Scientist: What surface does this minibinder cover on the thioredoxin-like fold domain-containing protein from Chloroflexota?

Target: MPVVRVISALGCRPCERVKIRLEEIQGRHPDLVIDHVDMLTDEGVALSARHRIWTLPTLIIDDAIVAEGDVELPDLEAVLGFVPSGS

Starting binder: NKESWKEAVGEQYKILIKQLEDVLEKVKKGKSEIKTEEDAKEFAYSLMQEMENVIRSFKDLSESEREELFEIMMALKLALRKFLREVLKELKQ

Colleague: A short helix and nearby loops bearing hydrophobic side chains, including the target's Leu10, Met39 and Trp54. The binder's second and third helices lie across them. Every structure and binding effect here is computed, not measured.

Scientist: What happens when the binder goes from Lys77 to Gln and Arg85 to Lys?

Colleague: Lys77 hydrogen-bonds to the target's Ser48 and Ile53 backbone; Arg85 forms a salt bridge with its Asp42. The mutant is predicted to improve binding and becomes the current lead. Gln77 keeps the Ser48 bond, nestles against target Met39 and Val45, and bonds to the Met39 backbone, while Lys85 lacks a steady contact. A neutral amide may suit this partly hydrophobic site, though neither substitution is isolated.

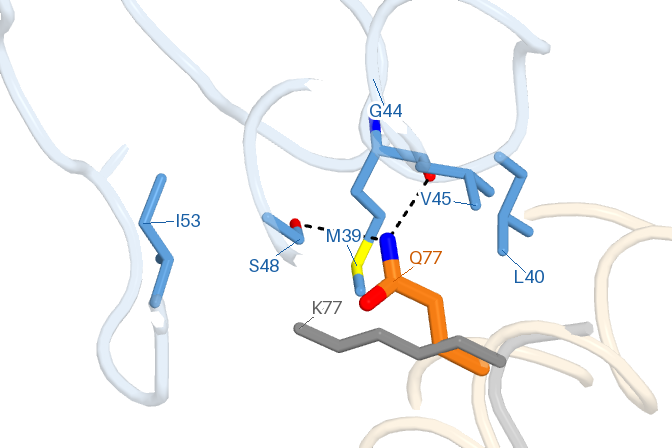
Lys77 to Gln (old gray, new orange) near target Met39, Val45 and Ser48 (blue). Throughout, dashed lines are the polar contacts of just the one model drawn; only those that persist from model to model count as bonds in the text.

Scientist: And Tyr45 to Lys, Glu67 to Asp and Gln77 to Phe?

Colleague: Tyr45 covers target Ala9, Gly11, Cys12 and Leu56, Glu67 pairs with target Arg52, and Gln77 bonds as described. Predicted binding is greatly impaired, with no reliable placement. Losing both a packing ring and the amide's bonds may be responsible.

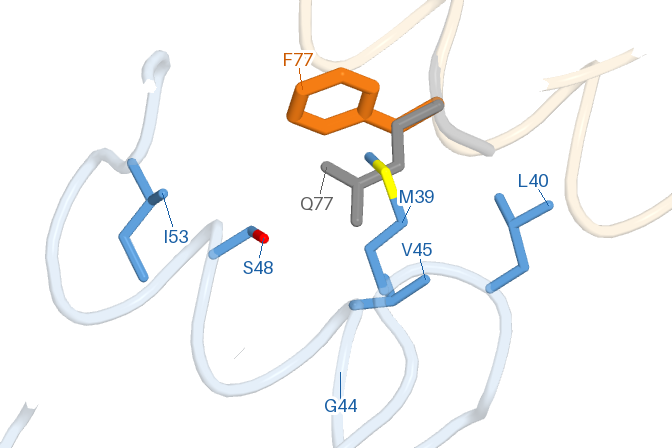
Gln77 to Phe, overlaid on the earlier pose, near target Met39 and Ser48.

Scientist: What about Met48 to Gly and Met74 to Glu?

Colleague: Met48 touches target Met39; Met74 touches target Ser48 and Ala49. This pair is predicted to impair binding severely, leaving the docking uncertain. Glycine probably sacrifices packing and helix stability, while glutamate may bury a charge.

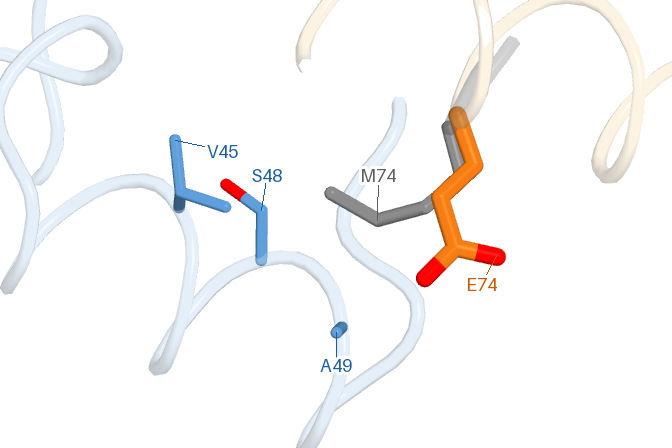
Met74 to Glu beside target Val45, Ser48 and Ala49.

Scientist: Glu67 to Gln with Phe70 to Tyr?

Colleague: Both original residues contact target Arg52, and Phe70 also meets target Trp54. Modelled binding is sharply impaired, without a dependable complex. The lost charge or the added hydroxyl could be the cause.

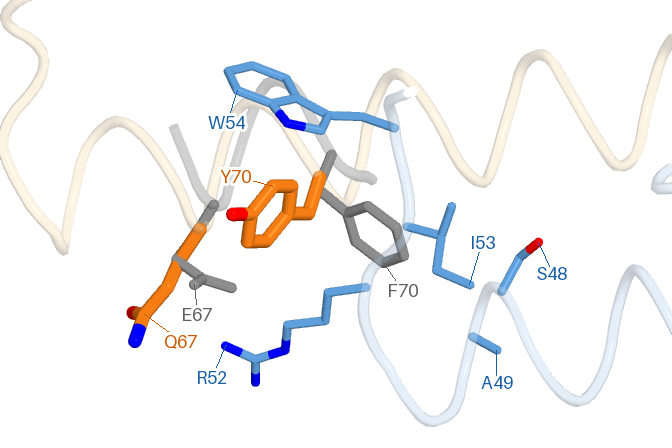
Phe70 to Tyr and Glu67 to Gln near target Arg52 and Trp54.

Scientist: How about Glu38 to Leu, Phe70 to Leu and Arg81 to Lys?

Colleague: Glu38 touches target Leu10, Phe70 sits as before, and Arg81 spans target Leu40, Thr41, Asp42 and Val45. Together they are predicted to impair binding greatly. All three replacements keep those partners, although binder Glu42 loses target Leu10 and binder Tyr45 loses target Gly11. The contacts explain little; perhaps leucine fits less snugly than a flat ring.

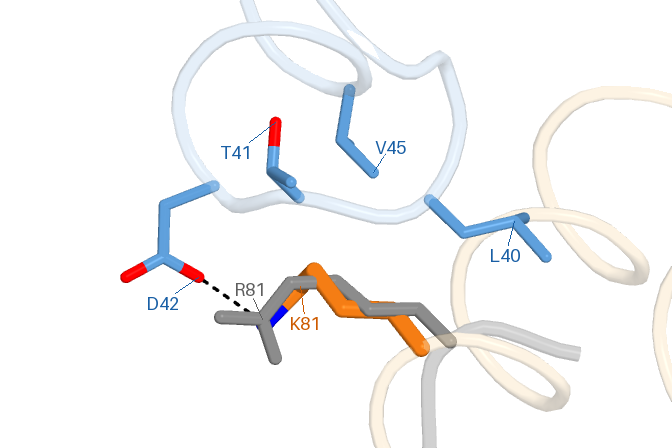
Arg81 to Lys beside target Leu40, Asp42 and Val45.

Scientist: What of Glu38 to Arg and Glu67 to Arg?

Colleague: These glutamates meet target Leu10 and Arg52, respectively. Predicted binding is essentially unchanged, so the current lead stays. Both arginines keep those neighbours, but Arg67 faces a like charge, and binder Glu71 also loses its bridge to Arg52. Those salt bridges seem dispensable.

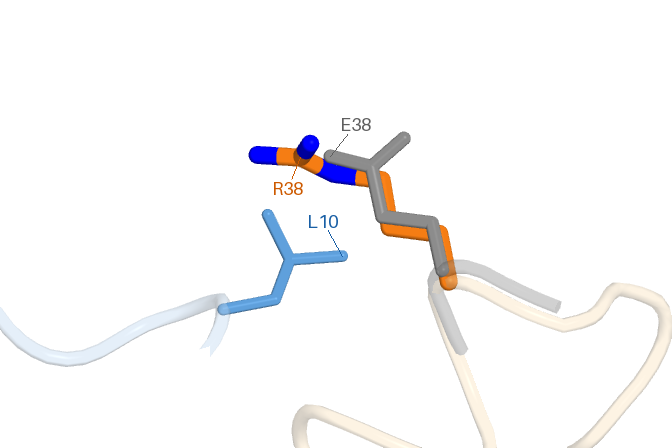
Glu38 to Arg beside target Leu10.

Scientist: Lys41 to Val, Glu52 to Ala and Leu69 to Ala?

Colleague: Lys41 rests on target Leu10; Leu69 lies against target Trp54, which Glu52 grazes. Binding is heavily impaired in the prediction, and no trustworthy arrangement emerges. Shorter side chains may leave both hydrophobic patches poorly covered.

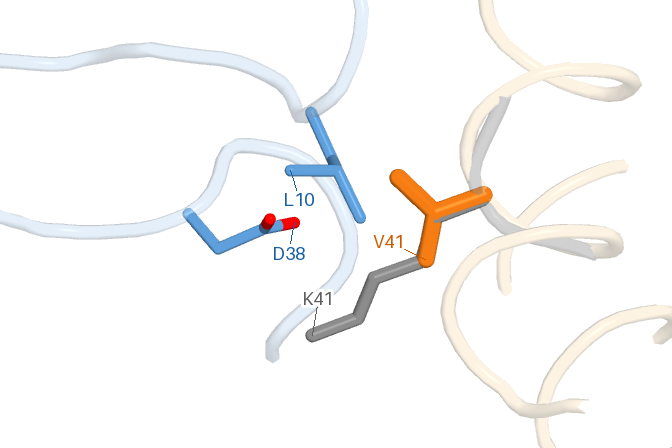
Lys41 to Val, overlaid on the earlier pose, near target Leu10 and Asp38.

Scientist: And Tyr45 to Phe with Met73 to Arg?

Colleague: Tyr45 covers the target loop around Gly11, while Met73 has no stable partner in the current lead. The pair is predicted to improve binding, and both carry forward. Phe45 trades target Leu56 for Met39, Arg73 lies against target Trp54 and hydrogen-bonds to its backbone, and binder Phe70 gains target Ile53. Either the altered packing or the new bond could account for it.

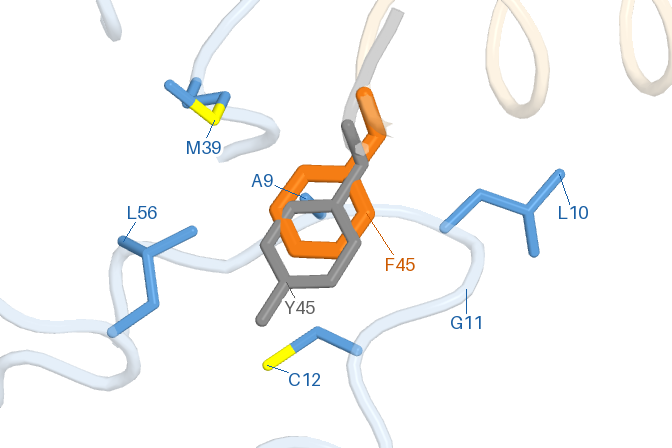
Tyr45 to Phe among target Ala9, Gly11, Cys12, Met39 and Leu56.

Scientist: What about Lys41 to Tyr, Phe45 to Tyr and Phe70 to Gln?

Colleague: Lys41 touches target Leu10, Phe45 the same loop, and Phe70 target Arg52, Ile53 and Trp54. Computed binding is greatly impaired, with the placement unresolved. Earlier designs accommodate Tyr45, so suspicion falls more on the other two.

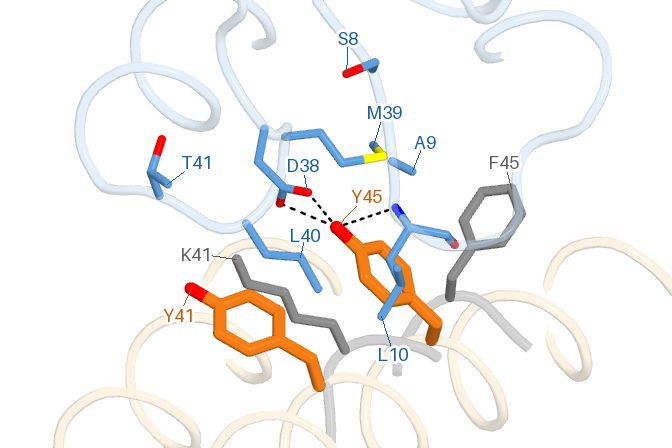
Phe45 to Tyr and Lys41 to Tyr near target Ala9, Leu10 and Met39.

Scientist: Glu67 to Tyr and Lys85 to Phe?

Colleague: In the current lead, these form salt bridges with target Arg52 and Asp42, respectively. The mutant is predicted to impair binding. It docks differently, with Tyr67 touching target Leu10, Gly11 and Arg13 and bonding to Glu16, while Phe85 finds no lasting partner. The tyrosine may encourage a competing orientation.

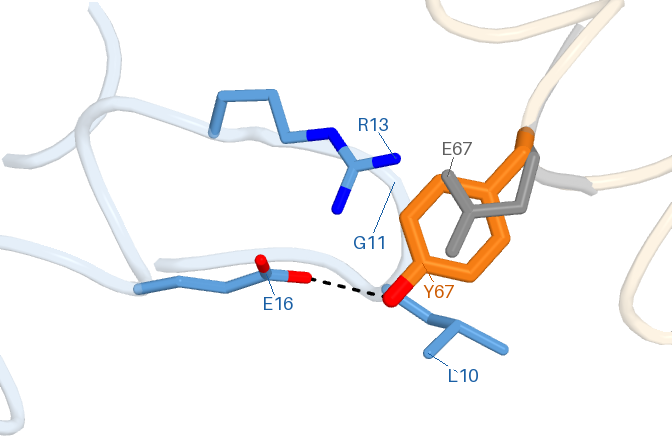
Glu67 to Tyr near target Leu10, Arg13 and Glu16, with the old binder overlaid on the new pose.

Scientist: How do Glu52 to Arg, Glu67 to Leu and Gln77 to Met fare?

Colleague: Glu52 skims target Trp54, Glu67 pairs with target Arg52, and Gln77 bonds to target Met39 and Ser48. They are predicted to impair binding severely. Met77 fills the site without hydrogen bonds, the other replacements make glancing contact, and binder Phe45 and Met48 lose target Met39. Packing alone may not replace the amide.

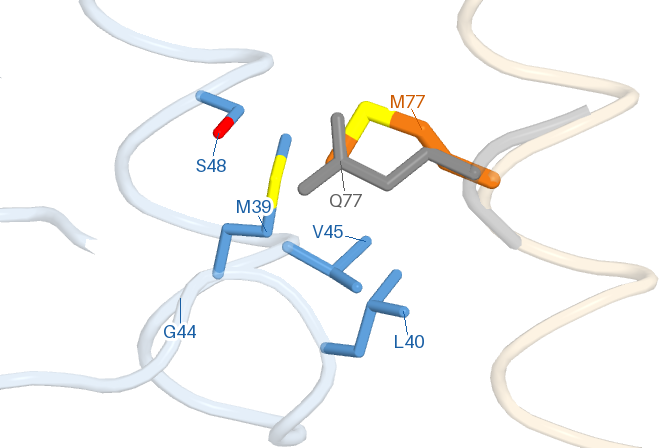
Gln77 to Met among target Met39, Val45 and Ser48.

Scientist: Arg66 to Lys, Phe70 to Trp and Arg73 to Ser?

Colleague: All three touch target Trp54, Arg66 only faintly. Expected binding is greatly impaired, with no convincing docking. Tryptophan may be too bulky, and serine too short to reach the target.

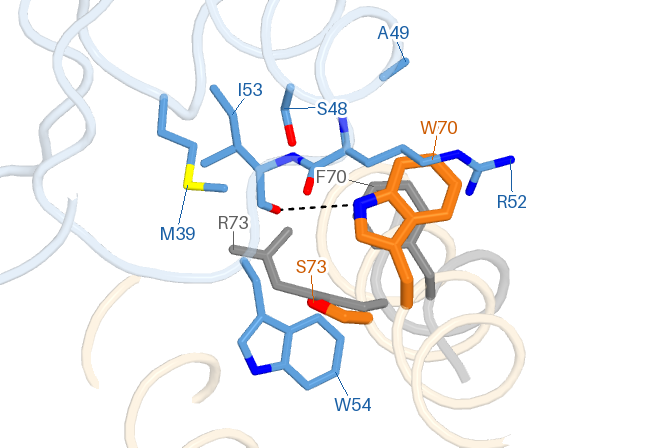
Phe70 to Trp and Arg73 to Ser near target Arg52, Ile53 and Trp54.

Scientist: And Glu38 to Gln, Phe70 to Leu and Leu78 to Arg?

Colleague: Glu38 meets target Leu10, Phe70 target Arg52 through Trp54, and Leu78 target Val45. The prediction is strongly impaired binding. Leu70 misses Ile53, while Gln38 and Arg78 hardly reach their partners. Looser packing at several sites probably adds up.

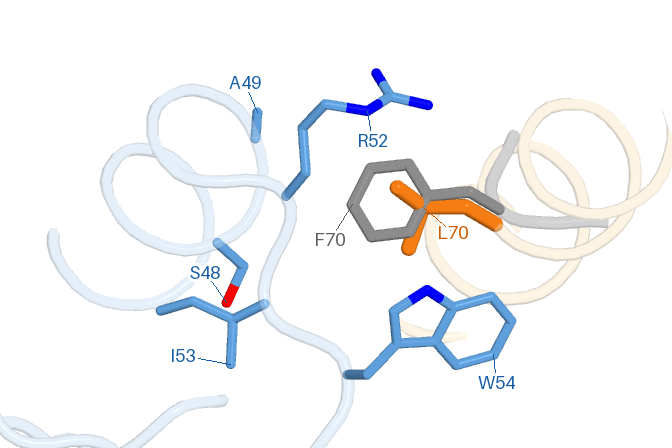
Phe70 to Leu beside target Arg52, Ile53 and Trp54.

Scientist: What of Glu67 to Asp with Phe70 to Ile?

Colleague: Both contact target Arg52, with Phe70 extending to Ile53 and Trp54. This mutant is predicted to impair binding greatly. Asp67 keeps the salt bridge and adds a hydrogen bond, but Ile70 loses Ile53, and binder Glu38, Lys41 and Glu42 leave target Leu10. The ring may help seat the whole binder.

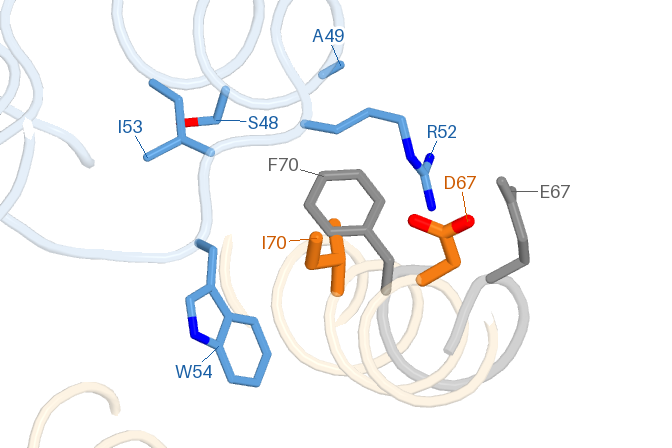
Phe70 to Ile and Glu67 to Asp near target Arg52 and Trp54.

Scientist: Glu42 to Arg, Met51 to Leu and Arg66 to Thr?

Colleague: Glu42 touches target Leu10, Met51 has no consistent contact, and Arg66 brushes target Trp54. Predicted binding improves, making this the current lead. The replacements keep that pattern, while binder Phe45 gains target Leu56. Subtle repacking may help, but the contacts single out no substitution.

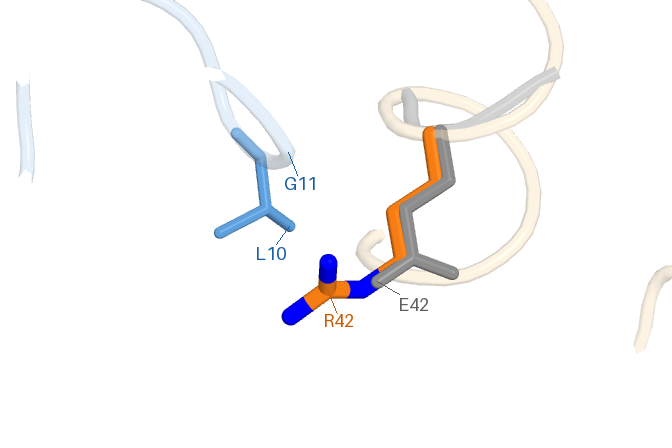
Glu42 to Arg beside target Leu10 and Gly11.

Scientist: How about Gly10 to Glu, Lys41 to Leu and Leu69 to Ala?

Colleague: Gly10 has no regular target partner, Lys41 touches target Leu10 and Asp38, and Leu69 now only grazes target Trp54. These are predicted to impair binding. Leu41 exchanges Asp38 for target Leu40, and binder Arg73 loses its backbone bond to Trp54. Leu69 may support neighbouring side chains.

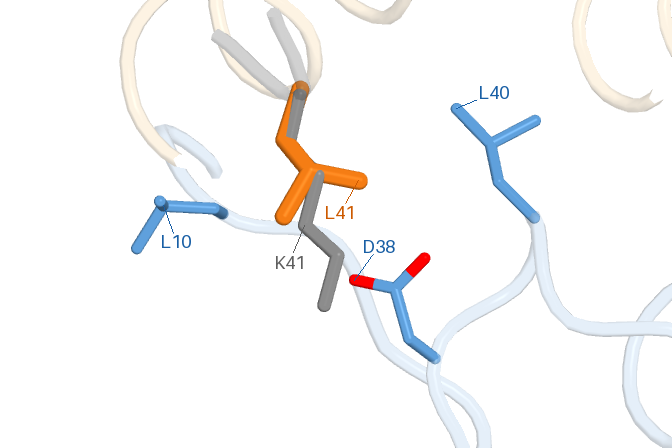
Lys41 to Leu near target Leu10, Asp38 and Leu40.

Scientist: And Glu52 to Gln with Thr66 to Arg?

Colleague: Both lightly touch target Trp54. Modelled binding stays about level, so neither is kept. Gln52 bonds to the Trp54 backbone as binder Arg73 lets go, possibly an even exchange.

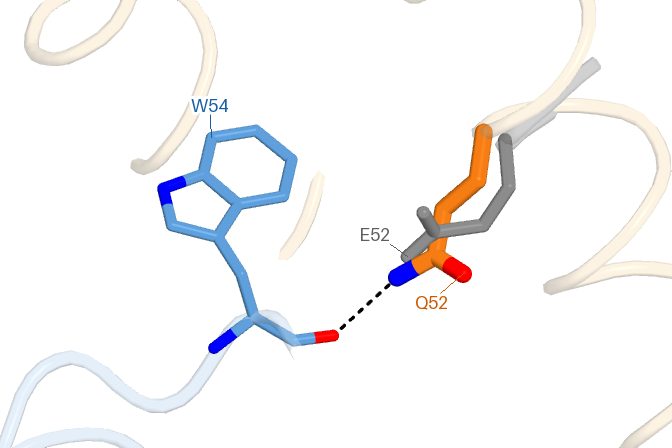
Glu52 to Gln beside target Trp54.

Scientist: Which design is best overall?

Colleague: The current lead, carrying Arg42, Phe45, Leu51, Thr66, Arg73, Gln77 and Lys85. Together these are predicted to improve binding greatly over the start, with a confidently modelled interface.

Final binder: NKESWKEAVGEQYKILIKQLEDVLEKVKKGKSEIKTEEDAKRFAFSLMQELENVIRSFKDLSESETEELFEIRMALQLALRKFLKEVLKELKQ

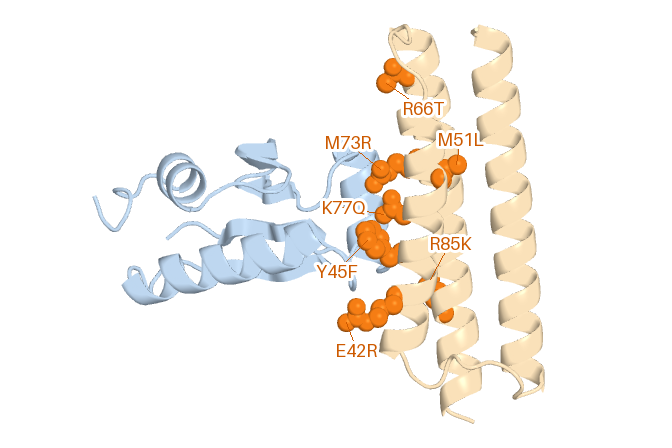
The final complex, with target pale blue, binder pale orange and substituted side chains as orange spheres.

Scientist: So what does this target want from a binder?

Colleague: The predictions favor aromatic packing at binder positions 45 and 70, over the target's Gly11 and Trp54 loops, with hydrophobic methionines at 48 and 74. They also favor hydrogen bonds to target backbone, from an amide at binder position 77 and long arginines at 73 and 81, and positive charge at 81 and 85 facing target Asp42.

Avoid replacing binder Phe70, since every mutant doing so has far weaker predicted binding. Hydrophobic replacements for binder Gln77 or Lys41, and trimming its Leu69, also look unfavorable, whereas charge at 38 and 67 seems flexible. Because the substitutions come in groups, each preference remains an inference.